Biochemist: What is the target, and how does the starting design sit on it?

Structural biologist: The target is the regulatory protein RecX from Micrococcaceae, and the binder is a 92-residue helical minibinder. All structures and outcomes here are model predictions, and none has been checked by experiment.

Target sequence: MLLRQLTASDKTAKQLKDKLIEKECPEDIAEEVIERYAEINLVDDERFAKSWTVARARSKGLARGAIKHELRSKGIDDELVAEALEQIDDEAEEQRARELVRVKLRPESMGVDRDRALRRLVGMLGRKGYNGSMAFKVAREEWNDRFGA

Starting binder: MKEEAEKILEKAKKAKENKGDIDARADIADEFQDLIEDVGDFADPEANKRLKELGKGLEEVDFSIPSDDAFEKLIRIGYKLKEVIEKVESKN

This is the structural model for those sequences.
Amino acid sequence: MLLRQLTASDKTAKQLKDKLIEKECPEDIAEEVIERYAEINLVDDERFAKSWTVARARSKGLARGAIKHELRSKGIDDELVAEALEQIDDEAEEQRARELVRVKLRPESMGVDRDRALRRLVGMLGRKGYNGSMAFKVAREEWNDRFGA
Amino acid sequence: MKEEAEKILEKAKKAKENKGDIDARADIADEFQDLIEDVGDFADPEANKRLKELGKGLEEVDFSIPSDDAFEKLIRIGYKLKEVIEKVESKN
């Protein structure tokens, strides 16, 4: 268990390489070390991307767009990103968007300009990676269900 | 809303102290963005200009910036947001 704290599930190849370079490891040596770690499965970007995707969707309600950005920023190859995103169920993703909006709709929301509130909700969903058409649909439907009209 | 800003600030300080839960910086930035949007419903045009500036600052916090610098920027933005909230709430 203790040695497994250093397994690939915690870090990407880029993250480990950047750490080595930060500690003044020559870049060519750092690349060789990372390659060796990949050969013995101490670094596994494919496994990281898949588990990251599931965890982020469940814990923060992020949609594909935001998770894709996170994975790319962590240095995951585009092919592995695409494979990880295939795990996302469309209906579950829409349901998470609805839950995010419901948390934002408070009793005080009835006194706020409806159009401004909808733009705010759409913006929030956009930051979380939902496409614009779904974001607008969800925000409008949830507002109408809660407040009617 | 001032209390919400204080909670997010405490999360940022704790995350910085724990030395790079690097994944926490994106979550904290998102929480500040959510709060900025909530405050904007009650803010006058001048306050909304300030809120927009703070939101742009949060977008500049990305995954490639070193963790300590990212959390320091988040904390600075959080204090500035708290100032804006206090002014917005004092007008009510």

The binder lays its acidic second helix against a basic, mostly helical surface. At one end, binder D23, D27 and E31 form salt bridges with target K74, R56 and K60, respectively. In the middle, binder D30 and D34 pair with target R127 and K128, while binder Q33 and E37 also meet R127. Farther along, binder D38 and D41 pair with target R120.

Biochemist: Taking the best design so far as the incumbent, what happens when a candidate carries the binder substitutions D41→L and K52→D?

Structural biologist: Together they are predicted to boost binding. On helix 2, D41 touches target V112 and pairs with R120, whereas leucine nestles against target A117, L121 and K104, a plausible home for a hydrophobic side chain. On helix 3, K52 has no lasting partner, but aspartate forms a salt bridge with target R120. Either substitution could be responsible, and both pass into the new incumbent.

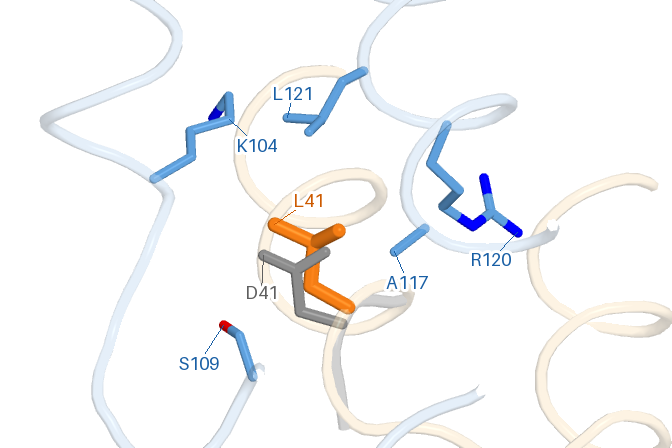
D41→L near target K104, A117, R120 and L121, with the old side chain gray, the new one orange and target residues blue. Dashes in these pictures mark polar contacts in a single prediction; only those that persist from model to model count as bonds in the text.

Biochemist: What about D34→Y with L41→F?

Structural biologist: That pair is predicted to diminish binding sharply, and the model cannot place the binder reliably. In the incumbent, D34 forms salt bridges with target R127 and K128, which tyrosine cannot do, and phenylalanine needs more room than L41. Lost charge or crowding could be the cause, so neither substitution can be singled out.

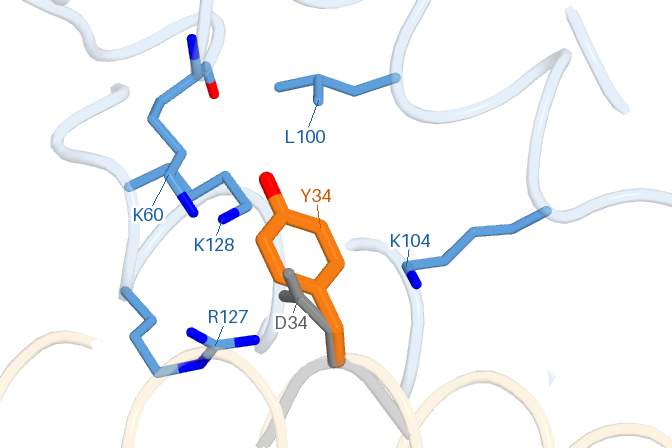
D34→Y laid onto the incumbent's pose, near target K104, R127 and K128.

Biochemist: Binder Q33 lies against target R127. How does Q33→E fare?

Structural biologist: A steep drop in binding is predicted, with no dependable placement of the binder. Glutamate keeps the shape of glutamine and adds a charge that would seem to suit arginine, so the contacts do not explain this result.

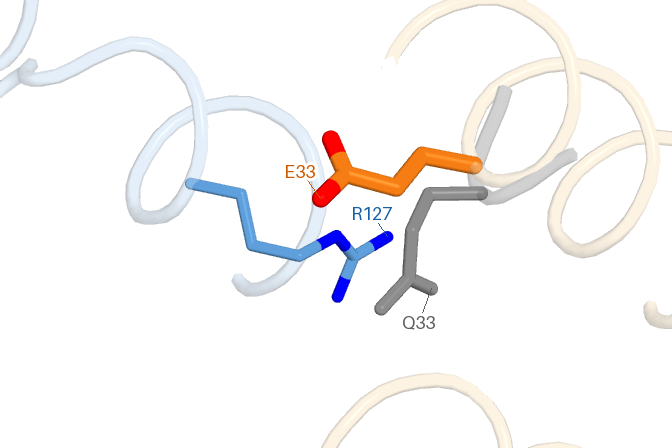
Q33→E beside target R127.

Biochemist: And D52→Q, on helix 3?

Structural biologist: It is predicted to diminish binding. The salt bridge to target R120 disappears, and glutamine finds no regular partner. Other contacts shift too, but the simplest inference is that the negative charge is useful here. The incumbent keeps D52.

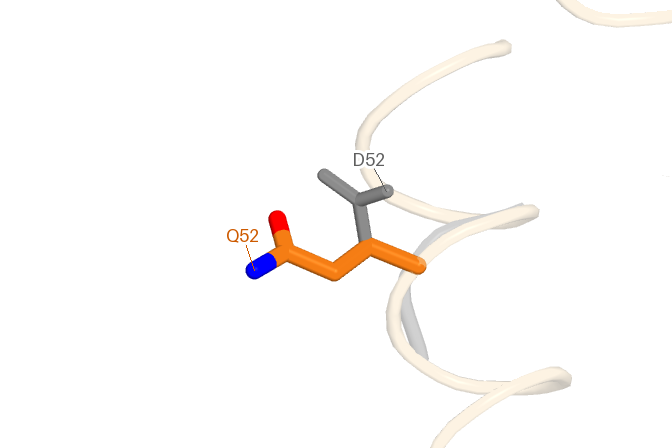
D52→Q, with no target residue close enough to be drawn.

Biochemist: What does D30→W do in the middle of helix 2?

Structural biologist: Tryptophan is predicted to boost binding. D30 forms salt bridges with target K60, R127 and K128. The indole instead rests against those same residues, reaches target L62 and hydrogen-bonds to target E70. Lysine and arginine have long hydrocarbon stems, and covering them and a leucine with a broad ring probably outweighs the lost charge pairs. This candidate becomes the incumbent.

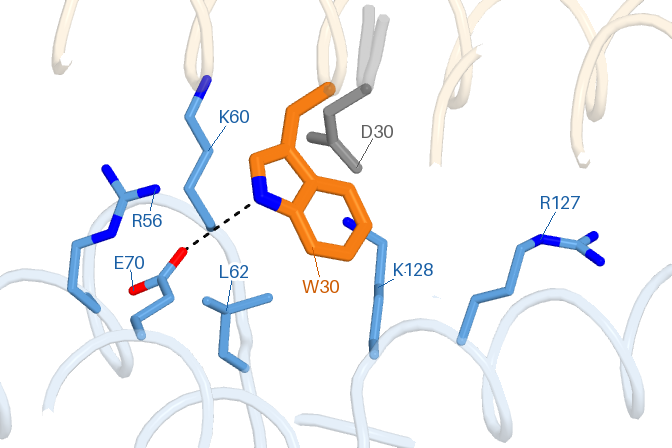
D30→W among target K60, L62, E70, R127 and K128.

Biochemist: Does E59→D make a difference?

Structural biologist: Predicted binding stays about level. Either acid at this helix 3 position only grazes target R127, so shortening the side chain presumably costs little and gains little. E59 stays.

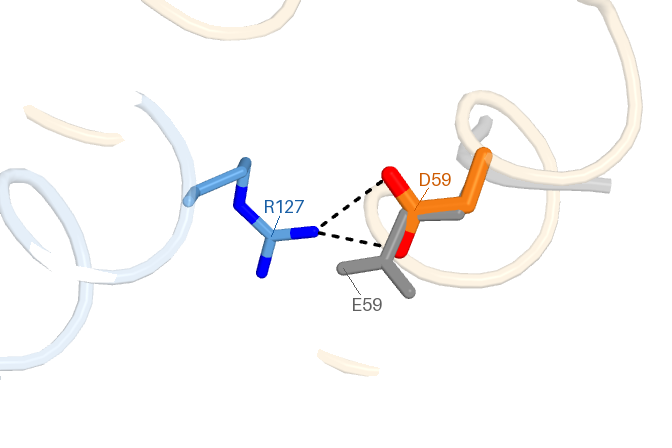
E59→D near target R127.

Biochemist: How about N48→D, on the same helix?

Structural biologist: Binding is predicted to be essentially unchanged. N48 hydrogen-bonds to target R120, while aspartate forms salt bridges with target R119 and R120 and touches R116. Meanwhile, binder L41 loses contact with target L121. The changes may offset each other, and exposed salt bridges often add little because they compete with water. The incumbent retains N48.

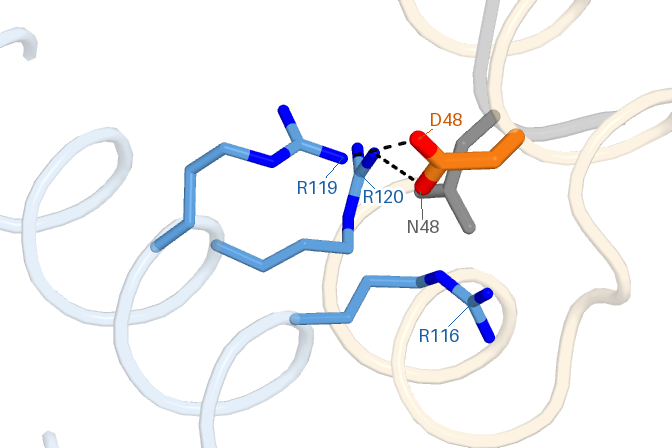
N48→D with target R116, R119 and R120.

Biochemist: And N92→H, at the binder's C-terminus?

Structural biologist: It is predicted neither to boost nor to diminish binding appreciably, and it is not kept. Neither side chain engages the target consistently, which fits an indifferent position.

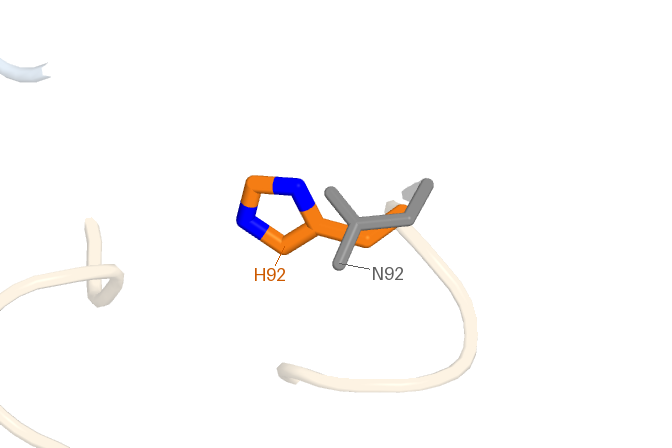
N92→H, with no target residue near enough to show.

Biochemist: Back on helix 2, what comes of E37→R?

Structural biologist: This is predicted to diminish binding greatly, leaving the binder without a trustworthy position. E37 lies against target M124 and bridges target R120 and R127. Arginine would put a larger, positive side chain between those positive groups, so repulsion is a likely explanation.

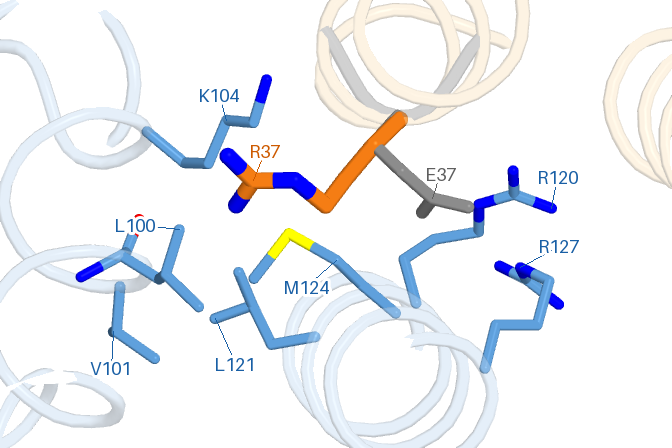
E37→R laid onto the incumbent's pose, near target R120, M124 and R127.

Biochemist: What does the model make of Q33→D?

Structural biologist: It predicts a large loss of binding. Q33 only brushes target R127 in this incumbent, while aspartate makes closer contact and a salt bridge. Elsewhere, binder F42 loses touch with target S109 and V112, but the local contacts give no clear reason for the loss. Both acids fare badly at 33, so a new salt bridge is no guarantee of improvement.

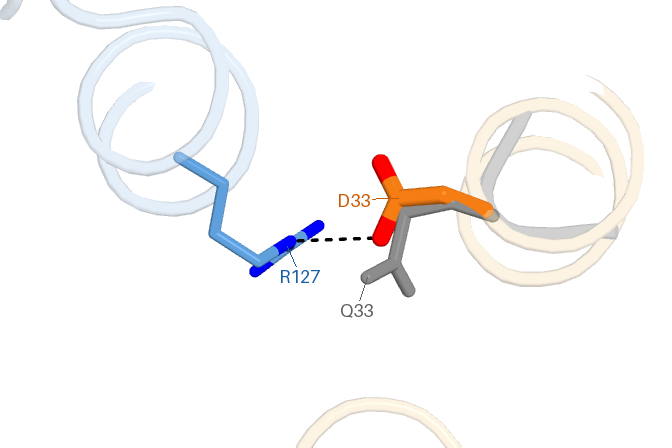
Q33→D beside target R127.

Biochemist: Suppose I22→N comes together with L41→Q?

Structural biologist: The combination is predicted to diminish binding markedly. I22, on helix 2, skims target Q15 and K74, and asparagine loses even that. Q41 hydrogen-bonds to target S109 and the backbone of K104, but gives up leucine's nonpolar contact with target A117 and L121. That looks the costlier exchange, although an effect of I22→N, perhaps on the binder's own fold, cannot be excluded.

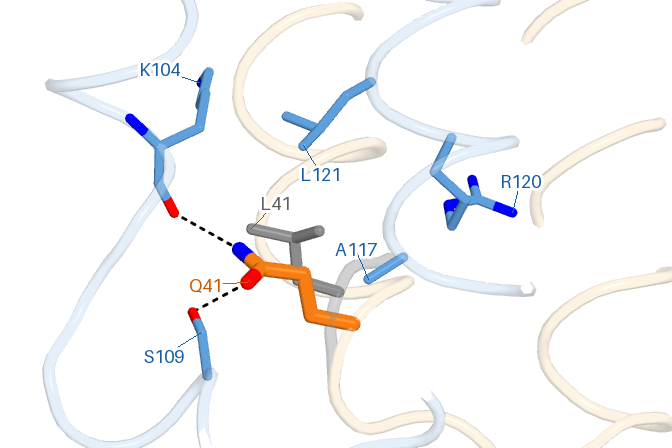
L41→Q among target K104, S109, A117, R120 and L121.

Biochemist: And E37→N with L41→F?

Structural biologist: Predicted binding falls a long way. N37 still touches target R120, but loses the salt bridges to R120 and R127 and the contact with M124. F41 reaches target A117, R120 and L121, yet no longer meets K104. Neutralizing position 37 is a plausible cause, though the ring may contribute, since both candidates containing F41 fare poorly.

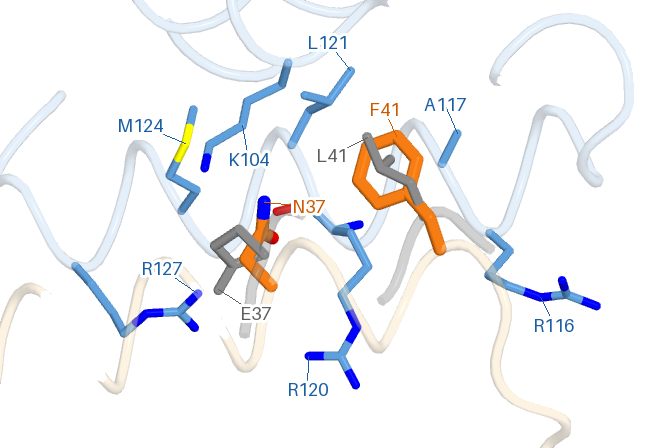
L41→F and E37→N near target K104, A117, R120, L121, M124 and R127.

Biochemist: What is the outcome for W30→R?

Structural biologist: Arginine is predicted to diminish binding severely, and no reliable complex emerges. It removes the ring that covers target L62 and brings positive charge toward target K60, R127 and K128. Aspartate is tolerated here and tryptophan is preferred, which suggests that the site rewards aromatic surface and resists a cation.

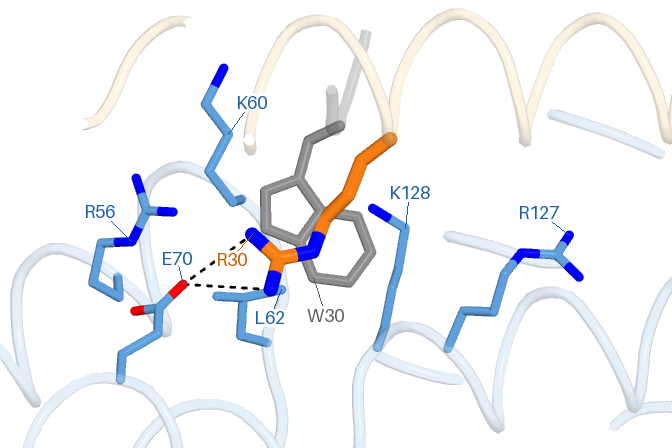
W30→R among target K60, L62, E70, R127 and K128.

Biochemist: How does E37→D compare with the incumbent?

Structural biologist: The shorter acid is predicted to boost binding, and it is carried forward. It keeps the same salt bridges to target R120 and R127 and the contact with M124, so the partners alone do not explain the gain. With one less rotatable bond, aspartate may hold its charge in place at a smaller cost.

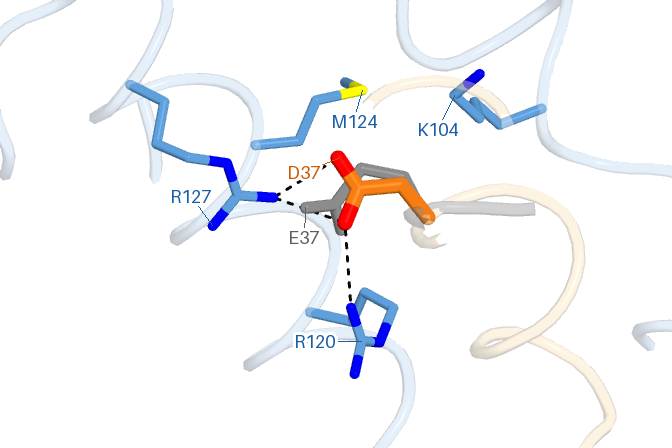
E37→D with target K104, R120, M124 and R127.

Biochemist: What about M1→L with D37→N?

Structural biologist: Together they are predicted to diminish binding drastically, and the binder's placement becomes uncertain. M1, at the N-terminus, has no persistent contact with the target. Asparagine is about the size of D37 but lacks the charge that pairs with target R120 and R127. Position 37 is the likelier cause, in keeping with its other variants, though this candidate does not isolate it.

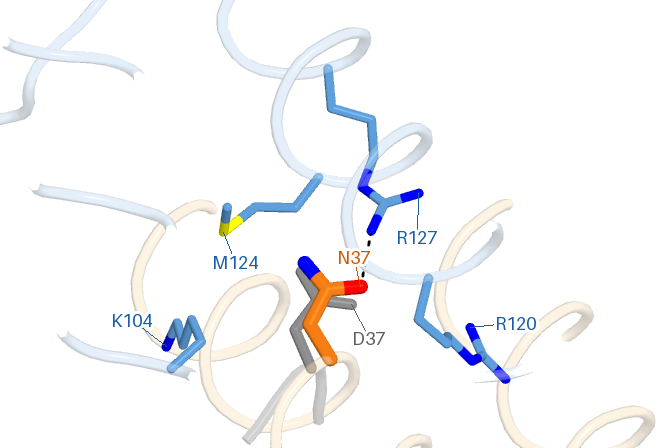
D37→N near target K104, R120, M124 and R127.

Biochemist: And Q33→H with N48→D?

Structural biologist: The prediction is for much the same binding, so the incumbent stands. Histidine preserves glutamine's contact with target R127 and adds a hydrogen bond to it. D48 replaces the hydrogen bond to target R120 with salt bridges to R116 and R120. Since N48→D alone also changes little, histidine, which is usually uncharged, seems acceptable at 33.

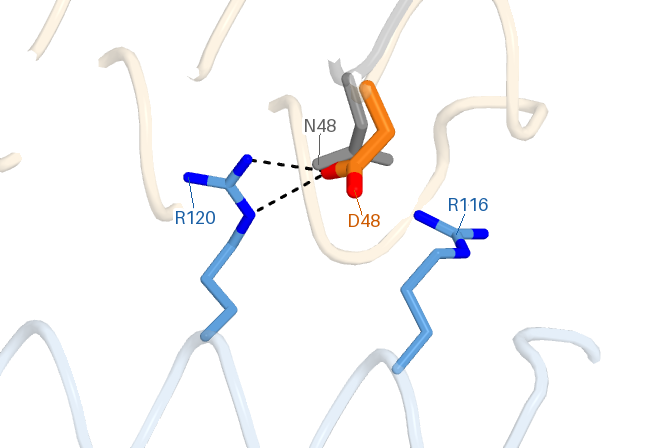
N48→D with target R116 and R120.

Biochemist: Which design comes out best overall?

Structural biologist: The one carrying D30→W, E37→D, D41→L and K52→D. It is predicted to bind far better than the starting design, and its interface is modelled with confidence.

Final binder: MKEEAEKILEKAKKAKENKGDIDARADIAWEFQDLIDDVGLFADPEANKRLDELGKGLEEVDFSIPSDDAFEKLIRIGYKLKEVIEKVESKN

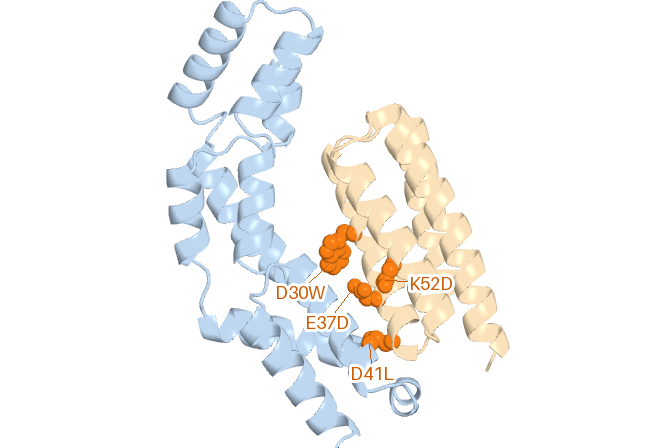
The whole final complex, with the target pale blue, the binder pale orange and the side chains that differ from the start as orange spheres.

Biochemist: So what does this target want from a binder?

Structural biologist: The predictions favor an acidic helix with well-placed hydrophobic side chains. They favor tryptophan at binder position 30, against target L62 and K128, and an acid at 37, preferably aspartate, between target R120 and R127. Aspartate at 52 engages R120 from helix 3. Leucine at 41 appears to suit target A117 and L121, although it is never varied alone. Binder D23, D27 and D38 supply further salt bridges to target K74, R56 and K104, and binder D34 hydrogen-bonds to K104. Positions 48, 59 and 92 tolerate the substitutions tried.

The predictions argue against arginine at 30 or 37, an acid at 33, and glutamine in place of D52. Asparagine at 37, tyrosine at 34, and phenylalanine or glutamine at 41 are also suspect, though each appears only in paired substitutions. Basic as this surface is, the predicted value of a negative charge depends on exactly where it sits.